Client: The target is a bacterial DUF7768 domain-containing protein: MKRPLAYITAPWSKNPHENAVNAASYCRQVYDAGYSPVCPVLFLPLFLKDEIPQEHKDGIDIARDYLRRSHVLVVCGHSTDETVKNDIATAERLRITATTLDGILTVKGQGREKGGAHHA

The starting minibinder is: MSEEEVKRIVRKELRRFRIFPDGYIDGLFKSFTPEERKIAYEVKYEVMREFLEEIKRERGEEQ

Computed backbone of the complex, before any changes:
């Protein structure tokens, strides 16, 4: 069965290593929930130099292309910064459902836990 | 408003907008009382589940 494509956004920090660690964790949790995760922050820095203005703009465009083709936007992390706000606005314009990591994990458990075995 | 009226309004708006992060829910229903807001979050969960299940079902039917 094909998995829905889930674009992962978060209030990313200025630390690329910390971002990659968090992105990998978010991707794993989204995958466990039955989605195909997409997180451009995890891979764009591998071949784009953000300090080059054209490559910065191209990175934004590439990330937007992935979001446009995704079935759901998943907001991760504890806050809503400008990146998260812009991604939600884009999802709204494109009529892409926007949810949270906590929401996905809770809904996954709901089908089993709320239907039969709370606390199990 | 009655619980049934709150549920109807919230469901209609959420199915229209499809945006479930709490900050957007709070803004969308900022005039609600605390009790109405509690009901709204319960409906949010239900509508969110419906959309996520529909998304998975439709994706699986693509082959």
């Amino acid at each position: 069965m094909k998995r829905p494509l889930a674009y992962i956004t978060a209030p990313w920090s200025k630390n690329p290593h910390e971002n990659a660690v968090n992105a990998a964790s978010y991707c794993r949790q989204v995958y466990d929930a039955g989605y195909s995760p997409v997180c451009p922050v995890l891979f764009l820095p591998l071949f784009l130099k953000d300090e080059i203005p054209q490559e910065h703009k191209d990175g934004i465009d590439i990330a937007r292309d992935y979001l446009r083709r995704s079935h759901v936007l998943v907001v991760c992390g504890h806050s809503t910064d400008e990146t998260v706000k812009n991604d939600i606005a884009t999802a709204e314009r494109l009529r892409i459902t926007a949810t949270t990591l906590d929401g996905i994990l809770t809904v996954k458990g709901q089908g089993r836990e709320k239907g039969g075995a709370h606390h199990a | 408003m009655s619980e049934e009226e709150v549920k109807r309004i919230v469901r209609k708006e959420l199915r229209r907008f499809r945006i479930f992060p709490d900050g957007y829910i709070d803004g969308l229903f900022k005039s609600f009382t605390p009790e109405e807001r509690k009901i709204a979050y319960e409906v949010k969960y239900e509508v969110m589940r419906e959309f996520l299940e529909e998304i998975k079902r439709e994706r699986g039917e693509e082959q």

Consultant: Every structure and binding change discussed here is a computational prediction, not a measurement.

Client: Binder R59, in helix 3, rests against target K2, R3, P4 and H71 and hydrogen-bonds to R3's backbone. Does R59E make the binder stickier?

Consultant: No, it is predicted to be less sticky. Glutamate keeps target P4 and hydrogen-bonds to H71, but loses K2 and R3; binder Y45 and I55 also shed contacts. Arginine's reach and backbone bond apparently outweigh its repulsion from target K2.

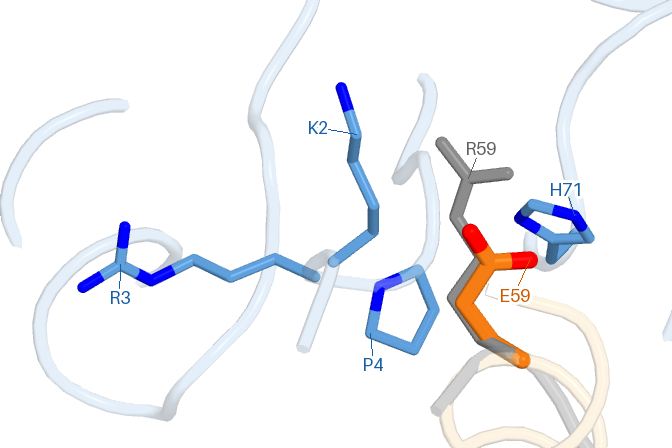
R59E beside target K2, R3, P4 and H71, with the old side chain gray, the new orange and target residues blue. Dashes in these pictures mark polar contacts in a single prediction; the text goes by what most predictions agree on, which may be fewer bonds.

Client: Binder loop residue F20 lies against target T97 and A98, bonding backbone to backbone with A98. Would F20K compromise the hold?

Consultant: Yes, the predicted loss is large, and no reliable bound structure emerges. The phenyl ring may support that backbone pairing in a way flexible, charged lysine cannot.

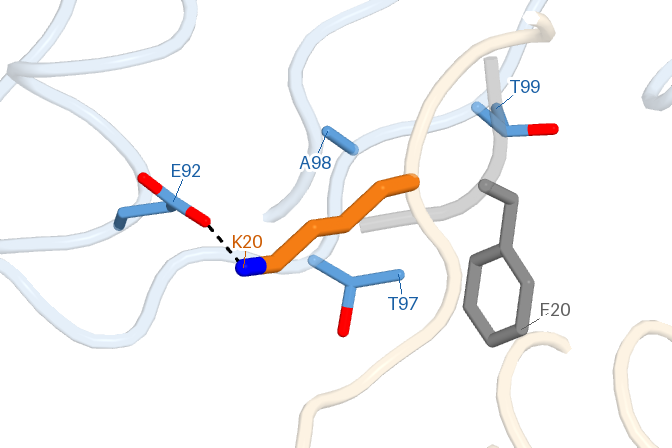
F20K near target E92, T97, A98 and T99.

Client: In that loop, R18 touches target T97 and hydrogen-bonds to the backbones of R95 and A98. Which way would binding move with R18P?

Consultant: Sharply downward, the model predicts, with no dependable placement. Proline lacks an amide hydrogen and restricts the backbone, probably disrupting the pairing with target A98.

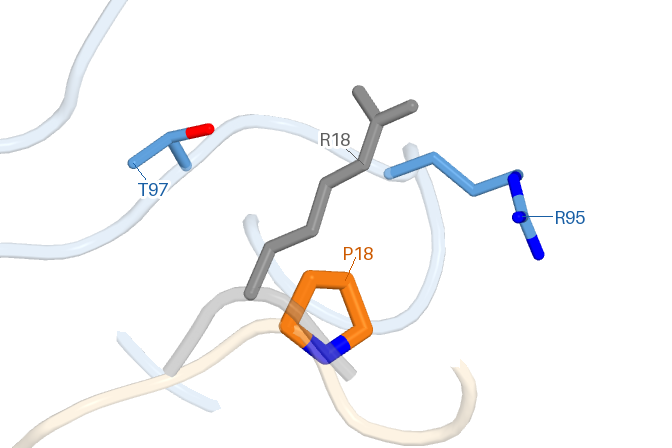
R18P overlaid on the earlier pose, near target R95 and T97.

Client: Does R59W, replacing the arginine bonded to target R3, bind less or more avidly?

Consultant: Less avidly, by prediction. Its placement is uncertain, but a bulky ring may be a poor substitute for arginine's flexible reach.

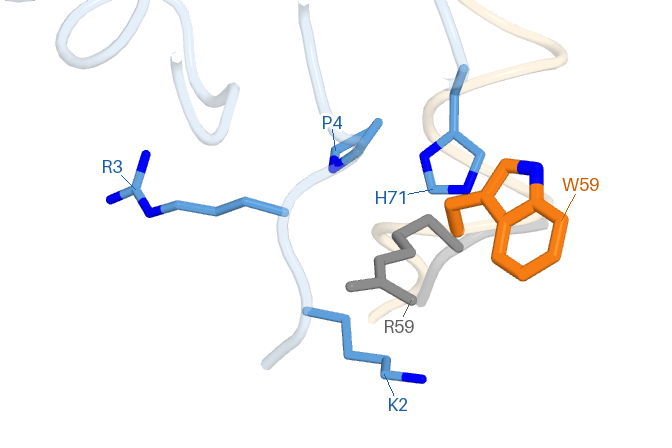
R59W near target K2, R3, P4 and H71.

Client: Binder loop residue I19 nestles against target I88, E92 and A98. What happens with I19H plus R59S, which removes that same arginine?

Consultant: Predicted binding gets much weaker, with no trustworthy complex. Both a nonpolar loop contact and arginine's reach may be lost, so neither mutation can be blamed alone.

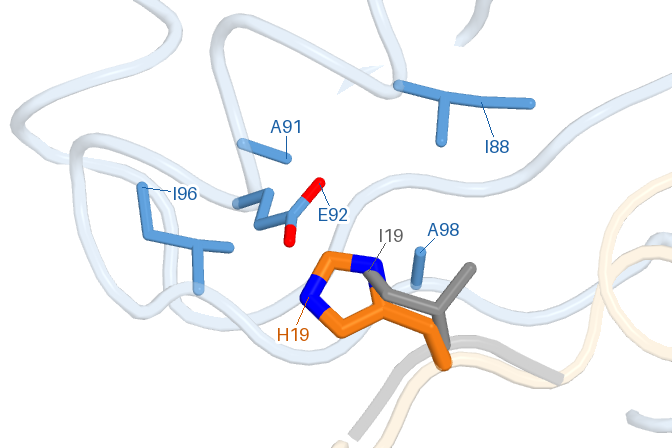
I19H near target I88, E92 and A98.

Client: In helix 3, K56 contacts target P4, G34 and Y35 and hydrogen-bonds to A33's backbone. Does K56T, with nearby R59Y, push affinity up or down?

Consultant: Down, in the model. Threonine only grazes target P4 and Y35, while tyrosine keeps arginine's packing partners. The bonds to the target backbone disappear, which plausibly explains the decline.

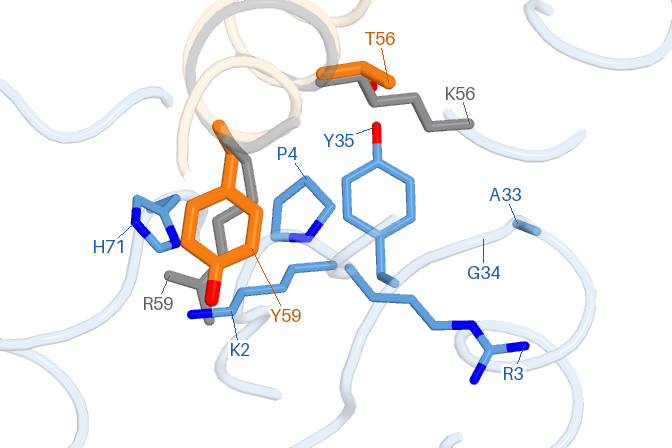
K56T and R59Y near target R3, P4, A33, Y35 and H71.

Client: F51, also in helix 3, only brushes target T97. Does F51V make the binder stickier?

Consultant: Yes, it is predicted to be stickier, and becomes the working design. Valine settles against target T97, although binder R18 leaves target R95 and binder I19 leaves target I88. The smaller side chain may let the helix seat better.

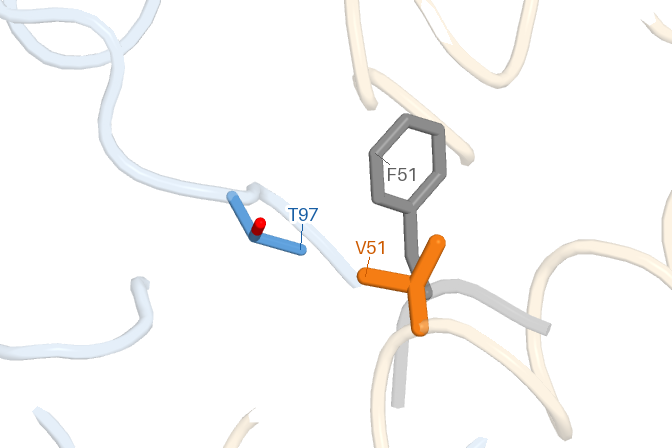
F51V beside target T97.

Client: A turn along, I55 sits against target P4 and T97. Would I55H compromise the hold?

Consultant: Yes, the hold is expected to loosen. Histidine keeps both partners, adds target V72 and hydrogen-bonds to T97, so the contacts don't explain it. Burying a polar ring may be costly.

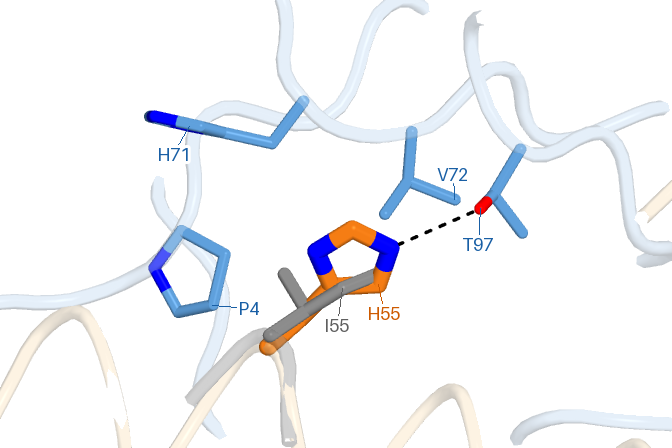
I55H near target P4, H71, V72 and T97.

Client: R37, in helix 3, has no consistent target partner, while R59 still bonds to target R3. If the working design acquires R37Q and R59E, where does binding move?

Consultant: Downward, the model suggests. Binder Q37 stays unengaged, and glutamate again loses target K2 and R3, echoing R59E alone.

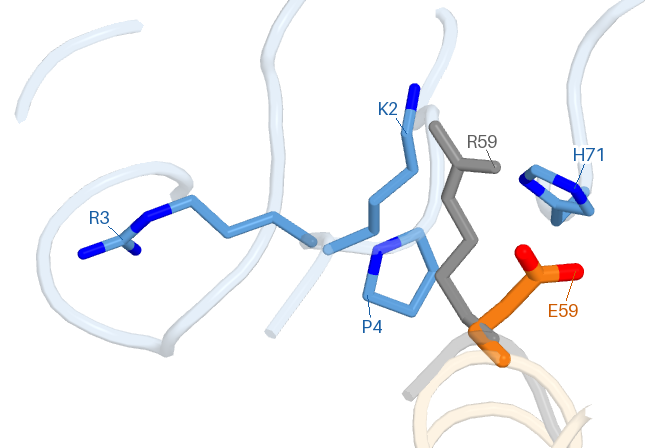
R59E near target K2, R3, P4 and H71.

Client: Binder I19 now touches target E92 and A98, and binder K56 still bonds to target A33. Does the design with I19R and K56R bind less or more avidly?

Consultant: Less avidly, as computed. Binder R19 touches target I88 and forms a salt bridge with E92, but leaves A98. Binder R56 hydrogen-bonds to target Y35 instead of A33. The new bonds seemingly don't repay the losses, though either mutation could be responsible.

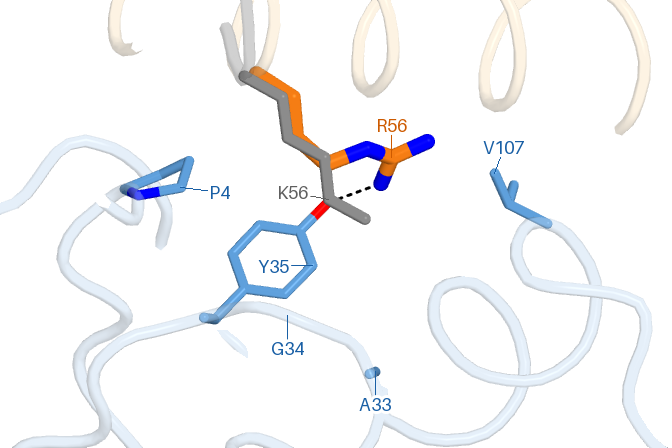
K56R near target P4, A33, G34 and Y35.

Client: What happens if R59D shortens the side chain spanning target K2, R3, P4 and H71?

Consultant: Modelled binding gets weaker. Aspartate touches target P4 and hydrogen-bonds to H71, but like glutamate it cannot donate arginine's bond to the R3 backbone, a likely cause.

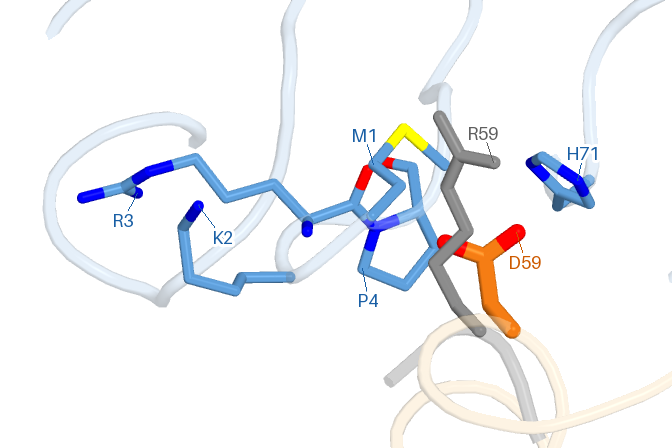
R59D near target K2, R3, P4 and H71.

Client: Binder F20 leans on target T97 and pairs with A98's backbone. Does F20H push affinity up or down?

Consultant: Far down, by prediction, leaving no convincing bound arrangement. Together with F20K, this suggests the position needs hydrophobic bulk; a polar ring seems insufficient.

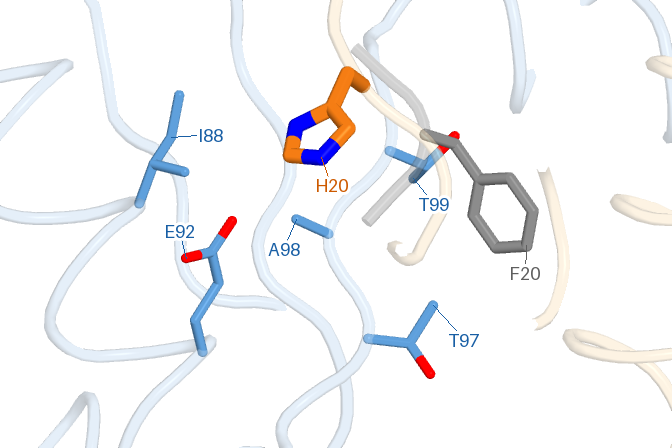
F20H near target T97, A98 and T99.

Client: M48, in helix 3, covers target G103, while E62, in the binder's tail, skims target K2 and H71. Do M48H and E62Y make it stickier?

Consultant: No, far less sticky in the model, and the new contacts are uncertain. Histidine may fit poorly against the target helix at G103, but its effect can't be separated from tyrosine's.

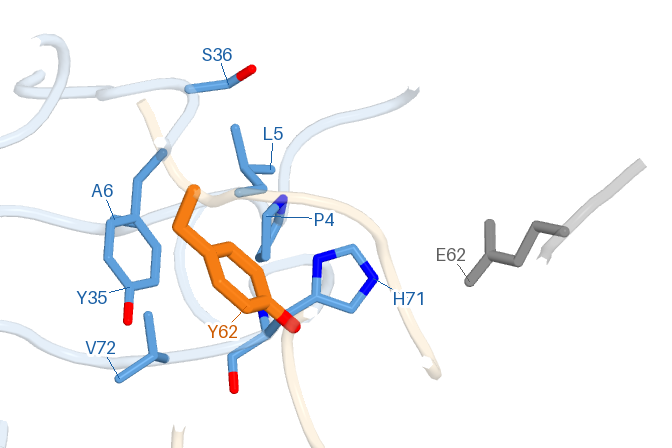
E62Y overlaid on the earlier pose, near target P4, Y35 and H71.

Client: Would R59E with E62N, changing both residues near target K2 and H71, compromise the hold?

Consultant: Yes, a looser hold is predicted. Asparagine finds no lasting contact, and glutamate again bonds to target H71 instead of R3. R59E could account for the decline.

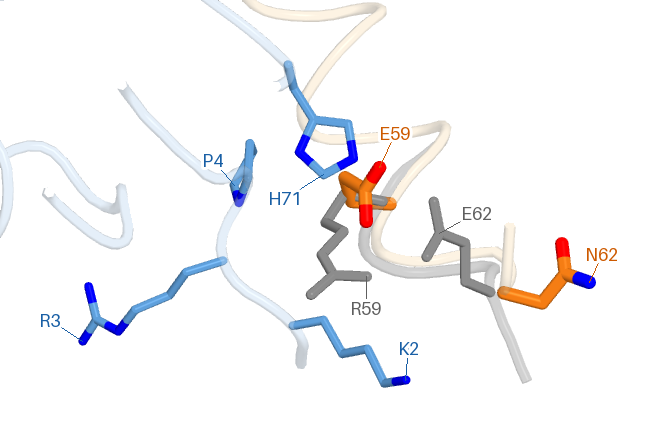
R59E and E62N near target K2, R3, P4 and H71.

Client: Binder loop residue P21 meets target I88, A98, T99 and T100. Which way would binding move with P21I?

Consultant: Upward, the model predicts, so P21I joins F51V in the working design. Isoleucine gives up target T100 but reaches V75, probably filling the nonpolar patch beside I88 and A98 better.

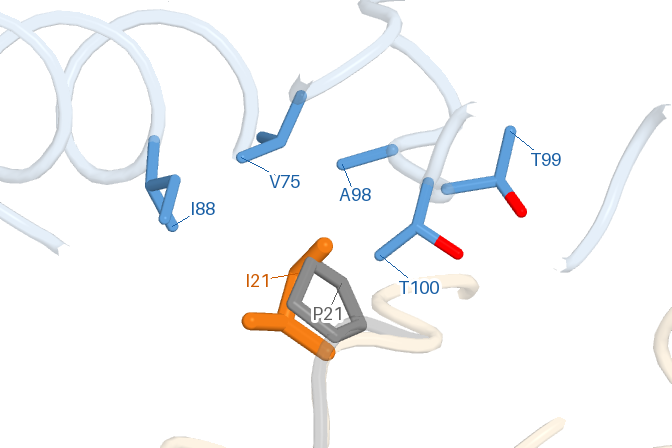
P21I near target V75, I88, A98, T99 and T100.

Client: With that isoleucine against target V75, I88, A98 and T99, does I21S bind less or more avidly?

Consultant: Less avidly, as modelled. Serine makes only glancing contact with target I88, A98 and T100, supporting the idea that this patch rewards nonpolar bulk.

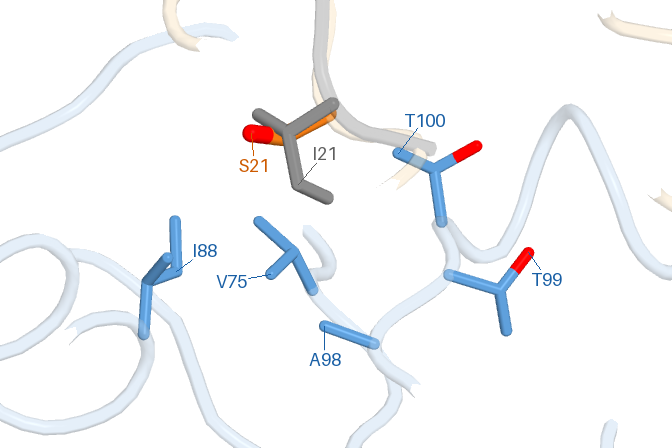
I21S near target V75, I88, A98, T99 and T100.

Client: Neither F17, in binder helix 1, nor G23, in helix 2, consistently touches the target. What happens with F17K and G23E?

Consultant: Predicted binding improves, and both enter the working design. Glutamate hydrogen-bonds to target T80, while lysine just reaches the oppositely charged target E92. Either could help; neither is tested alone.

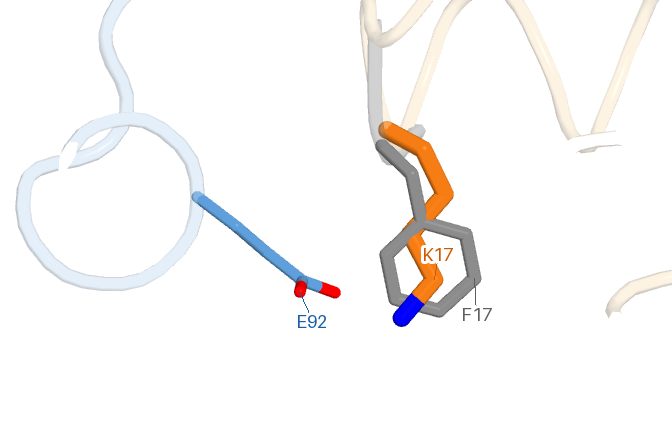
F17K beside target E92.

Client: Y45, in helix 3, now rests on target T106. Does Y45F push affinity up or down?

Consultant: Neither, it seems from the prediction, so tyrosine stays. Phenylalanine touches target T106, V107 and Q110 without a clear benefit, and the hydroxyl appears dispensable.

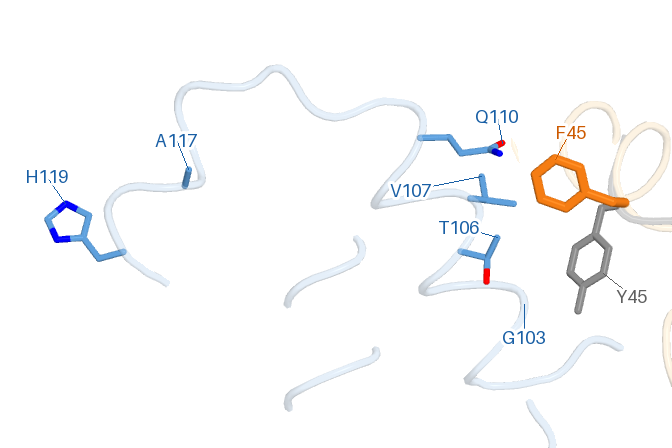
Y45F near target T106, V107 and Q110.

Client: R49, on the same helix, contacts target V107. Does R49E make the binder stickier?

Consultant: No, about equally sticky by prediction, so arginine stays. Glutamate still meets target V107, though binder I21 loses target A98. Charge seems to matter little here.

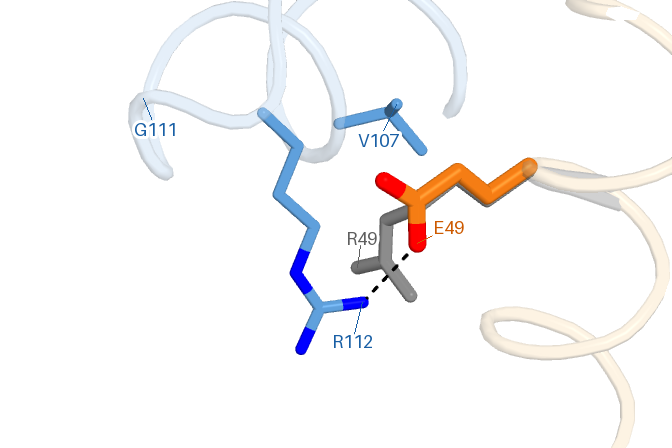
R49E near target V107, G111 and R112.

Client: Which design comes out best overall?

Consultant: The one carrying F17K, P21I, G23E and F51V, predicted to bind far better than the start: MSEEEVKRIVRKELRRKRIFIDEYIDGLFKSFTPEERKIAYEVKYEVMREVLEEIKRERGEEQ

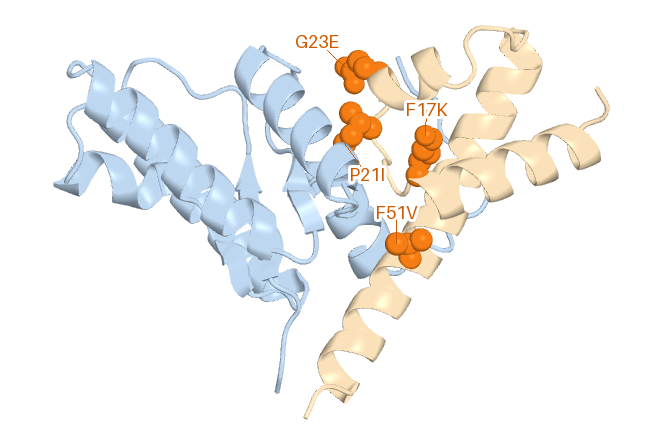
The final complex, target pale blue and binder pale orange, with side chains that differ from the start as orange spheres.

Client: What does this target want from a binder?

Consultant: The predictions favor a binder loop that pairs with the backbone of target A98 through R18 and F20, with phenylalanine at 20 and isoleucine at 21, facing target V75 and I88. Isoleucine probably suits 19, although it changes only alongside other mutations. Flanking the loop, binder K17 and E23 are favored as a pair.

Along binder helix 3, they favor compact valine at 51, nonpolar isoleucine at 55 and arginine at 59, reaching the backbone of target R3. Binder M48 and K56 look worth keeping, again on evidence from paired mutations, while 45 tolerates phenylalanine and 49 a charge reversal.

They disfavor proline at 18, lysine or histidine at 20, serine at 21, histidine at 55, and acidic residues or tryptophan at 59. Trading nonpolar packing or a bond to the target's backbone for a new side-chain hydrogen bond is generally predicted to weaken binding here.